Mutating a nanobody against a TIGR02453 family protein

Target, a TIGR02453 family protein from Flavobacteriaceae: MAGGFFEPNKEDLFRIRKEFEIDASEIRKILNEKEFKKTFGNLLQTNAVKSAPKGFDKDHENIDLIKLKSFVVKRSYTNEEVLSEDFAETLVQHYKQLRLFFDYMSSVLTTDLNGVSLLDDL

Starting nanobody, numbered sequentially along its chain: QVQLVESGGGLVQAGGSLRLSCAASGRTDSIILMGWFRQAPGKERDIVAAIDKDGFMWYYADSVKGRFTISRDNAKNTVYLQMNSLKPEDTAVYYCNAYTDDEDDDSTGQSWGQGTQVTVSS

The two are predicted to dock like this:
């Protein structure tokens, strides 16, 4: 199972990076939640800039998040897990754990830096 | 209640391709996950692939990775299984499946299609 935001477009990536530059506390809370981290581990590190993206400080306290180009988690399943009669329920349970991560990232991408909705004029 | 209608099964030679479709109707707003299972003669029903309603999460069985692709069309509430490089061992009845979550009573439901036959000849 994999889930996340694989290679967001240029505008979305910039919005995510600015959010993490300003405040990464909520994303760190979600990623470090005990059951989430037990299931998925850490964000994949395989798609990142070497030092810092253009316009960001290489010494920023959140540079570990800011330098990523993709925001994806993955869980591999054993053959025993896949062959279990309850494997479908296991997938649903793990999907529900991902939901907080998805909802946070979606909120970032649907608001401006002041938290005002980009989709809703009400 | 969610109703699932499969299509796209048939007879194909090894190395060929098929595309399965599953259209969902009814209370589709309660669907959290849709997927494909298959059952070969004399075997138990096995999961093949799954995708969530937002396209945030996906799963593939190891036996189909790199050959099968699950995708969805949100506007049509339809899930597709693109099956490439088909092998005789992919011969099975393919079932569409949907998991629902009723937020009012916190219950999880499961719906199945009627199945579509895929036969891969050597």
């Amino acid at each position: 199972m994999a889930g996340g935001f694989f290679e967001p477009n240029k505008e979305d990536l910039f919005r995510i990076r600015k959010e993490f530059e300003i405040d990464a506390s909520e994303i760190r809370k979600i990623l470090n939640e005990k059951e989430f981290k037990k299931t998925f581990g850490n964000l994949l590190q395989t798609n990142a800039v070497k030092s810092a993206p253009k316009g960001f400080d290489k010494d920023h306290e959140n540079i570990d998040l800011i330098k990523l180009k993709s925001f994806v988690v993955k869980r591999s399943y054993t053959n025993e897990e896949v062959l279990s009669e309850d494997f479908a329920e296991t997938l649903v349970q793990h999907y529900k754990q991902l939901r907080l991560f998805f909802d946070y990232m979606s909120s970032v991408l649907t608001t401006d830096l002041n938290g005002v909705s980009l989709l809703d004029d009400l | 209640q969610v109703q699932l209608v499969e299509s796209g099964g048939g007879l194909v030679q090894a190395g060929g391709s098929l595309r399965l479709s599953c259209a969902a109707s009814g209370r589709t707003d309660s669907i959290i996950l849709m997927g494909w299972f298959r059952q070969a003669p004399g075997k138990e029903r096995d999961i093949v692939a799954a995708i969530d309603k937002d396209g945030f999460m996906w799963y593939y069985a190891d036996s189909v990775k790199g050959r099968f692709t699950i995708s969805r069309d949100n506007a049509k509430n339809t899930v597709y299984l693109q099956m490439n490089s088909l092998k005789p061992e992919d011969t099975a009845v393919y079932y569409c499946n949907a998991y629902t979550d009723d937020e009012d009573d916190d219950s999880t439901g499961q719906s199945w299609g009627q199945g579509t036959q895929v036969t891969v000849s050597s």

Every structure and outcome here is computed, and none is measured.

1. D52L+F56S changes two residues in the binder's CDR2. Asp52 rests on target Tyr95, while Phe56 touches target Gly3, Gly4, Phe5, Leu98, Phe101 and Phe102 and shares a backbone hydrogen bond with Gly4. Would you classify the predicted effect as affinity-enhancing, affinity-reducing or neutral? Prediction: strongly affinity-reducing. The starting design remains the baseline, the best so far. No reliable bound structure emerges, so contacts cannot explain the loss.

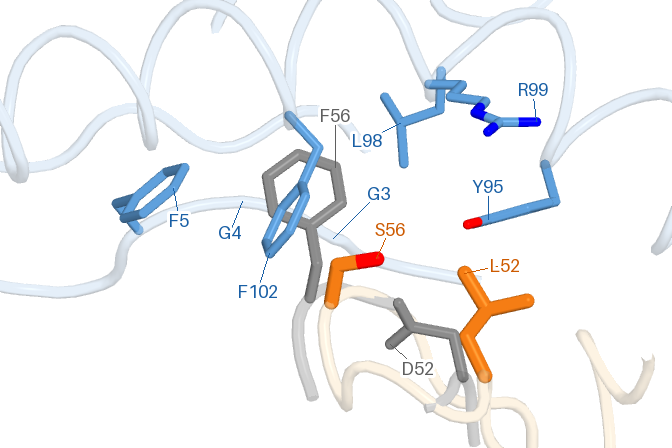
D52L+F56S near target Gly4, Phe5, Tyr95 and Phe102, with old side chains gray, new ones orange and target residues blue. Dashes in these pictures mark polar contacts in a single prediction; the text follows the consensus of the predictions, so the two can differ.

2. F56N+M57F replaces the same Phe56 along with binder Met57, which touches target Met1, Tyr95 and Leu98. Is this mutant expected to bind less or more avidly than the baseline? Prediction: more avidly, and it becomes the baseline. Asn56 keeps the backbone bond to target Gly4 and touches target Phe5 and Phe102. Phe57 adds target Leu91 and Phe102 to the methionine's partners, while binder Asp54 loses its salt bridge with target Arg99 and its contact with Phe102. A ring at 57 may fill this hydrophobic helical surface better, though neither mutation is tested alone.

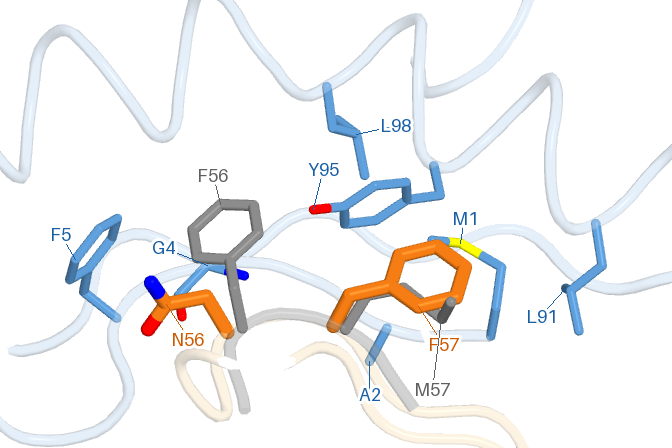
F56N+M57F near target Met1, Gly4, Phe5, Leu91, Tyr95 and Leu98.

3. D52N+F57S alters binder Asp52, beside target Tyr95, and Phe57, which lies against target Met1, Leu91, Tyr95, Leu98 and Phe102. Does modelled binding match, exceed or fall short of the baseline's? Prediction: it falls far short, and the mutations are dropped. The complex is too uncertain to inspect, but a small polar serine probably cannot cover the surface that the ring did.

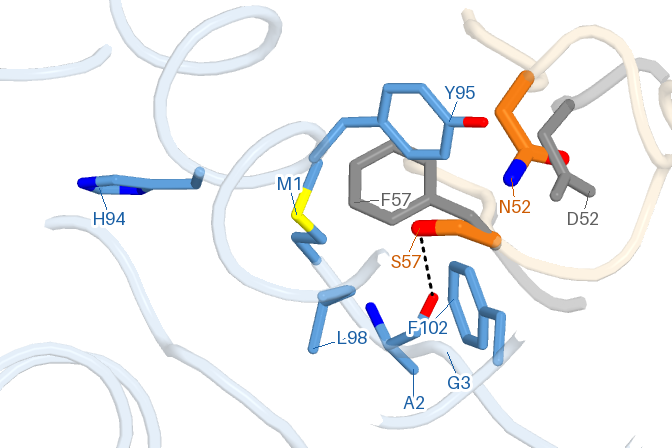
D52N+F57S near target Met1, Tyr95, Leu98 and Phe102.

4. I32W+W58L enlarges binder Ile32, a CDR1 residue touching target Tyr95, and shrinks Trp58, which touches target Ala2 and Gly3 and pairs with Ala2 backbone to backbone. Is the computed effect affinity-enhancing, affinity-reducing or neutral? Prediction: strongly affinity-reducing, so the baseline stands. The binder has no dependable placement. Crowding at 32 and loss of the ring at 58 are both possible causes.

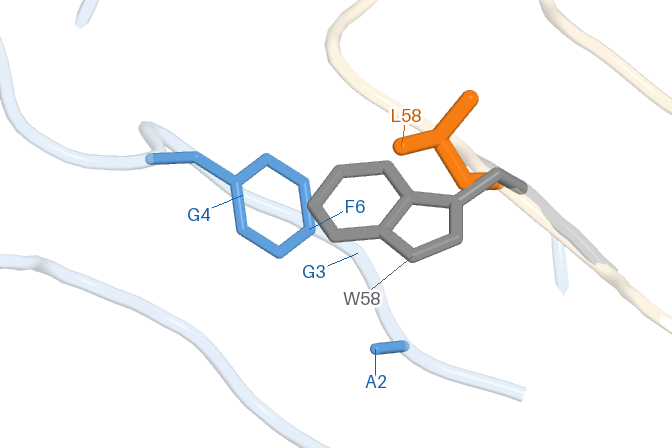
W58L near target Ala2, Gly3, Gly4 and Phe6.

5. L33H+W58S puts polar side chains in place of binder Leu33, which touches target Val92 and Tyr95, and Trp58, beside target Ala2 and Gly3. Would you predict less or more avid binding than the baseline's? Prediction: far less avid, and neither mutation is kept. No clear binding arrangement appears, perhaps because two nonpolar contacts are disturbed at once.

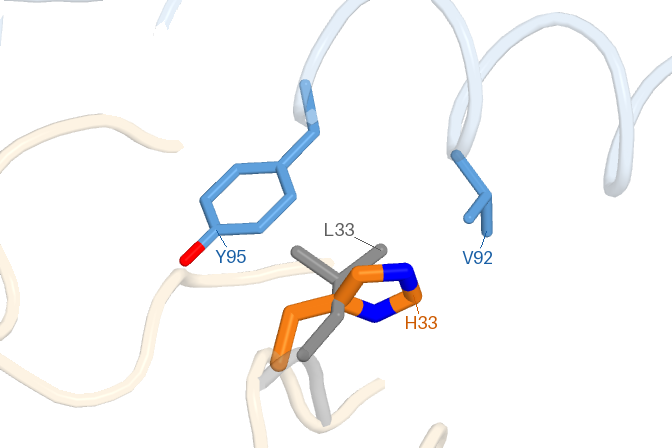
L33H, laid onto the earlier design's pose, near target Val92 and Tyr95.

6. N56I+W58F changes the binder residues whose backbones bond to target Gly4 and Ala2. Asn56 also touches target Phe5 and Phe102, and Trp58 target Gly3. Does the mutant retain, exceed or fall short of the baseline's predicted binding? Prediction: it roughly retains it, and the baseline stays. Both backbone bonds survive, plausibly because they need no particular side-chain atoms. Ile56 touches target Leu98 and Phe102, Phe58 meets target Phe6, and binder Phe57 trades target Phe102 for His94.

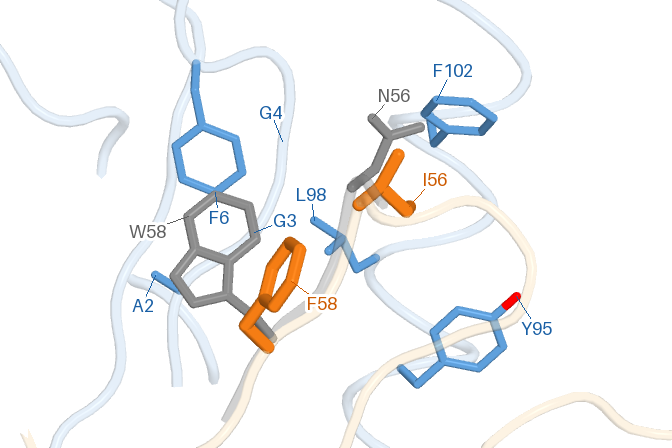
N56I+W58F near target Ala2, Gly4, Phe6, Leu98 and Phe102.

7. I32T+F57Y introduces hydroxyl groups at binder Ile32, next to target Tyr95, and Phe57, in the patch around target Leu91 and Leu98. Should this enhance, reduce or preserve predicted affinity? Prediction: reduce it greatly, so the mutant is set aside. Thr32 only grazes Tyr95. Tyr57 keeps most of the ring's contacts and hydrogen-bonds to the Leu91 backbone, and binder Thr108 gains a hydrogen bond to target Lys96. These bonds may not repay the cost of burying a hydroxyl or loosening the packing at 32.

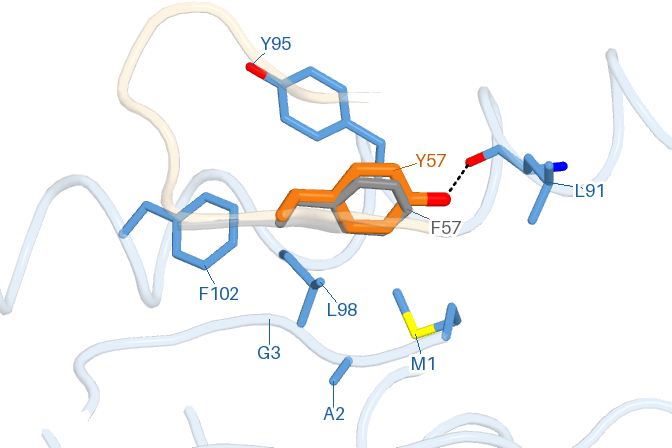
F57Y near target Met1, Leu91, Tyr95, Leu98 and Phe102.

8. D52I+Y59E replaces binder Asp52, on target Tyr95, and Tyr59, which nestles against target Met1, Tyr77, Phe87 and Leu91. Is the mutant modelled to bind less or more avidly than the baseline? Prediction: far less avidly, and it is discarded. Its position on the target is unresolved, but a charged glutamate seems poorly suited to the tyrosine's largely nonpolar surroundings.

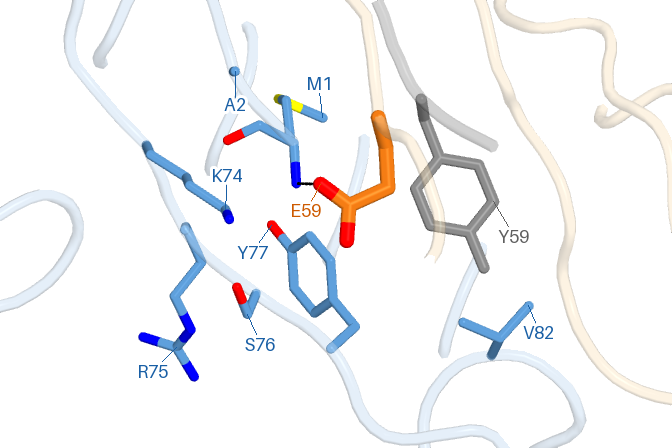
Y59E near target Met1, Tyr77 and Val82.

9. W58F+D102F changes binder Trp58, beside target Ala2 and Gly3, and binder Asp102, a CDR3 residue with no lasting target contact. Does computed binding match, exceed or fall short of the baseline's? Prediction: it exceeds it, and both mutations carry forward. Phe58 keeps the Ala2 backbone bond and touches target Phe6, while binder Phe102 has no regular partner. W58F made the same contacts in the neutral mutant 6, so the contacts leave this gain unexplained.

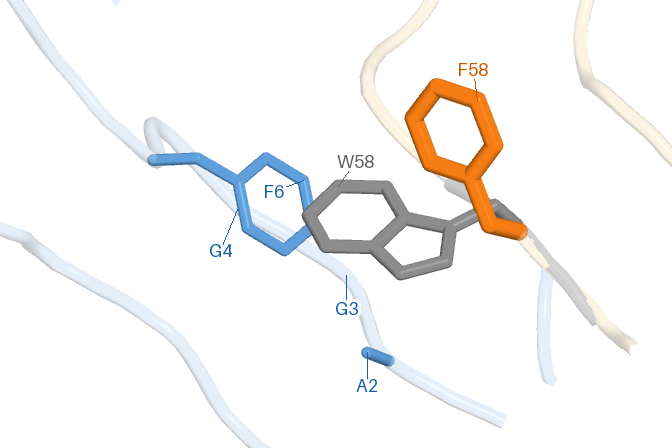
W58F near target Ala2, Gly3, Gly4 and Phe6.

10. D54W+F57L replaces binder Asp54, which in this baseline again forms a salt bridge with target Arg99, and Phe57, set against target Met1 and the helix around Tyr95. Is the expected effect affinity-enhancing, affinity-reducing or neutral? Prediction: strongly affinity-reducing, and the baseline holds. With no trustworthy complex, the missing charge, the bulky tryptophan and the lost ring all remain candidate causes.

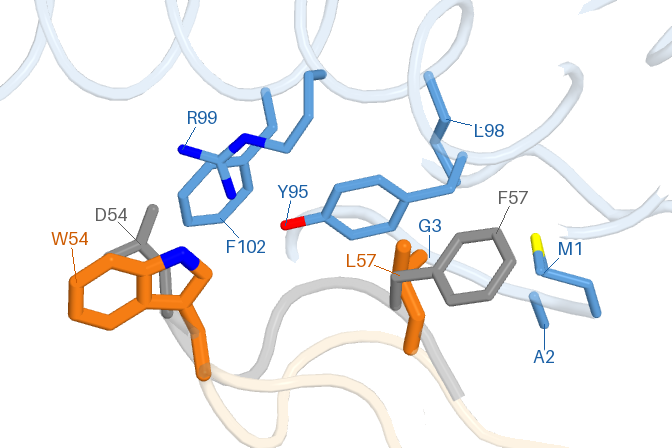
D54W+F57L near target Tyr95, Leu98, Arg99 and Phe102.

11. Y99H+S107E alters binder Tyr99, which lies on target Ala88 and Val92, and Ser107, which has no consistent partner. Do you expect less or more avid binding than the baseline's? Prediction: about equally avid, so neither mutation is adopted. His99 touches only Val92, and Glu107 stays unengaged. Binder Leu33 loses target Tyr95, and the side chain of binder Asn56 loses a hydrogen bond to target Gly4, apparently at little cost.

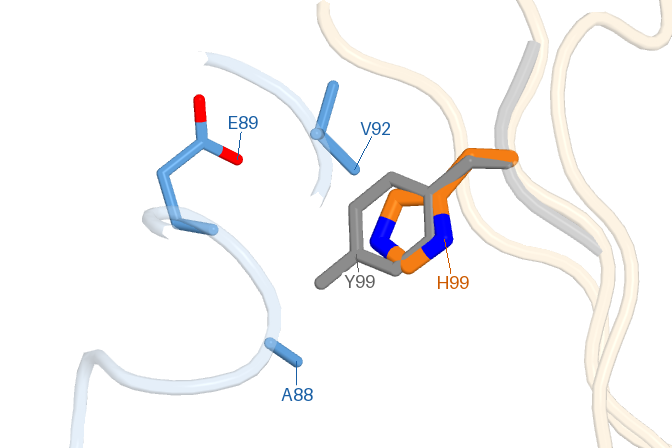
Y99H near target Ala88, Glu89 and Val92.

12. I32M+N56R lengthens binder Ile32, on target Tyr95, and Asn56, which touches target Phe5 and Phe102 and bonds to Gly4 through both backbone and side chain. Does the mutant retain, exceed or fall short of the baseline's modelled binding? Prediction: it roughly retains it, and the baseline is unchanged. Met32 still reaches Tyr95, and Arg56 keeps all but the side-chain bond, which may explain the tolerance. Binder Asp101 loses a salt bridge with target Lys96.

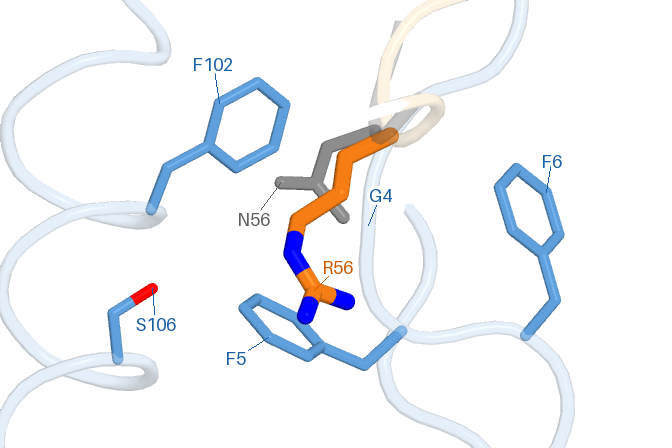
N56R near target Gly4, Phe5, Phe6 and Phe102.

13. I32V+Y99V shortens binder Ile32 and Tyr99, which between them cover target Tyr95, Val92 and Ala88. Would you call the predicted effect affinity-enhancing, affinity-reducing or neutral? Prediction: strongly affinity-reducing, and the mutations are dropped. No well-defined complex forms. One or both valines may be too short to reach these successive turns of the helix.

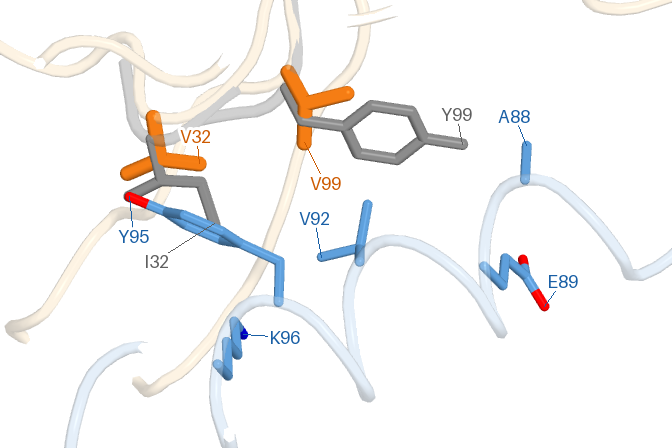
I32V+Y99V near target Ala88, Val92 and Tyr95.

14. L33M+T108Q changes binder Leu33, against target Val92 and Tyr95, and Thr108, which just brushes target Val92 and Lys96. Is the mutant computed to bind less or more avidly than the baseline? Prediction: about equally avidly, and it is not carried forward. Met33 keeps the leucine's partners, and Gln108 skims target Gln93 and Lys96. A similarly sized nonpolar side chain appears to serve at 33.

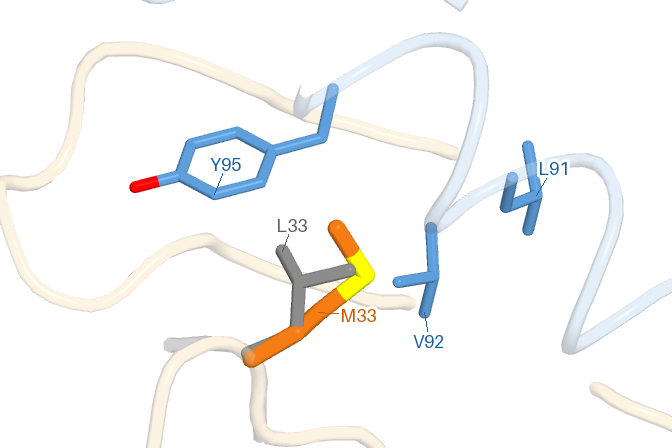
L33M near target Leu91, Val92 and Tyr95.

15. I32V+D101N trims binder Ile32, on target Tyr95, and removes the charge of Asp101, the salt-bridge partner of target Lys96. Does expected binding match, exceed or fall short of the baseline's? Prediction: it falls far short, so the baseline stays. The bound geometry is uncertain. Mutant 12 lost this bridge without evident harm, and both I32V mutants fare badly, which casts suspicion on the valine without isolating it.

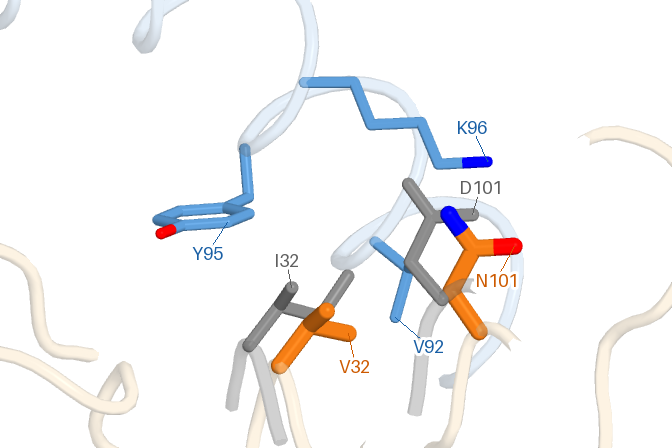
I32V+D101N near target Val92, Tyr95 and Lys96.

16. Y99F+T100P removes the hydroxyl of binder Tyr99, on target Ala88 and Val92, and replaces Thr100, which makes no persistent contact. Is the modelled effect affinity-enhancing, affinity-reducing or neutral? Prediction: affinity-enhancing, giving a new baseline. Phe99 keeps both partners, and Pro100 lightly meets Val92. Binder Ile32 gains target Val92, Leu33 gains target Leu91, and binder Phe102 reaches Ala88. Binder Lys53 no longer sits near the like-charged target Arg99, though binder Asn56 loses target Phe5. Proline may shape CDR3 for a closer fit, but the credit belongs to the pair.

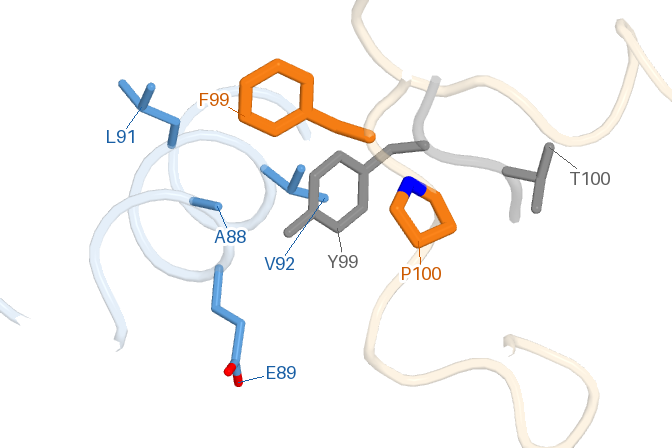
Y99F+T100P near target Ala88, Glu89, Leu91 and Val92.

17. I32L+F99Y reshapes binder Ile32, now on target Val92 and Tyr95, and returns the hydroxyl to Phe99, on target Ala88 and Val92. Is predicted binding less or more avid than the baseline's? Prediction: about equally avid, and the baseline remains. Leu32 touches target Tyr95 and Lys96, and Tyr99 keeps the ring's contacts. This hints that the proline mattered more than the hydroxyl in mutant 16.

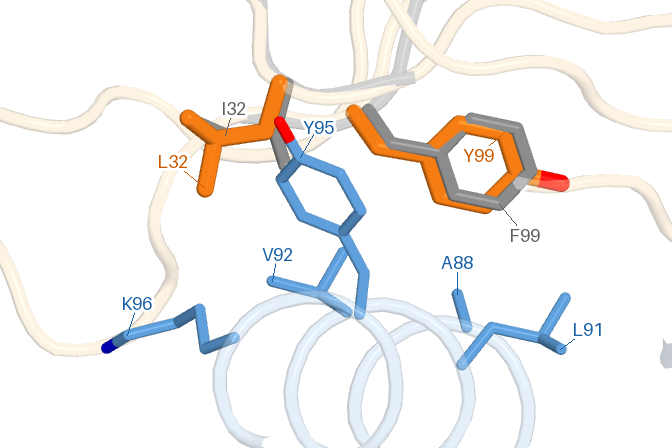
I32L+F99Y near target Ala88, Val92, Tyr95 and Lys96.

The best design is mutant 16, which carries F56N+M57F+W58F+Y99F+T100P+D102F and is predicted to bind far better than the starting nanobody.

Final sequence: QVQLVESGGGLVQAGGSLRLSCAASGRTDSIILMGWFRQAPGKERDIVAAIDKDGNFFYYADSVKGRFTISRDNAKNTVYLQMNSLKPEDTAVYYCNAFPDFEDDDSTGQSWGQGTQVTVSS

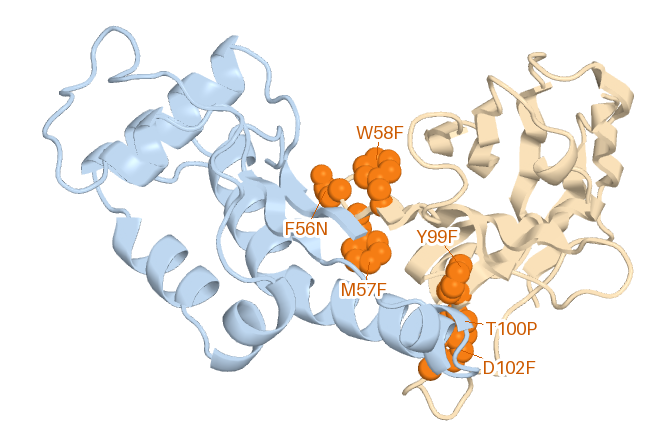
The whole final complex, with the target pale blue, the binder pale orange and side chains that differ from the start as orange spheres.

The predictions favor a binder that pairs its backbone with the target's N-terminal strand and covers the neighboring hydrophobic helical face. Binder positions 56 and 58 supply the backbone bonds to target Gly4 and Ala2. Position 56 accepts asparagine, isoleucine or arginine, while 58 fares best with an aromatic ring.

On the helix, the favored set is binder Phe57 near target Tyr95 and Leu98, Tyr59 and framework Ile47 against target Phe87, and a ring at binder 99 on target Val92, followed by Pro100. Binder 32 and 33 suit nonpolar side chains about the size of leucine or methionine. In the best design, binder Phe102 also covers target Ala88, Glu89 and Val92, and binder Asp101 and Glu103 form salt bridges with target Lys96.

The predictions disfavor serine, leucine or tyrosine at binder 57, valine, threonine or tryptophan at 32, leucine or serine at 58, histidine at 33, glutamate at 59 and valine at 99. Every mutant that replaces binder Asp52 also fares badly. Each warning comes from paired mutations, so the partner mutation may bear some or all of the blame.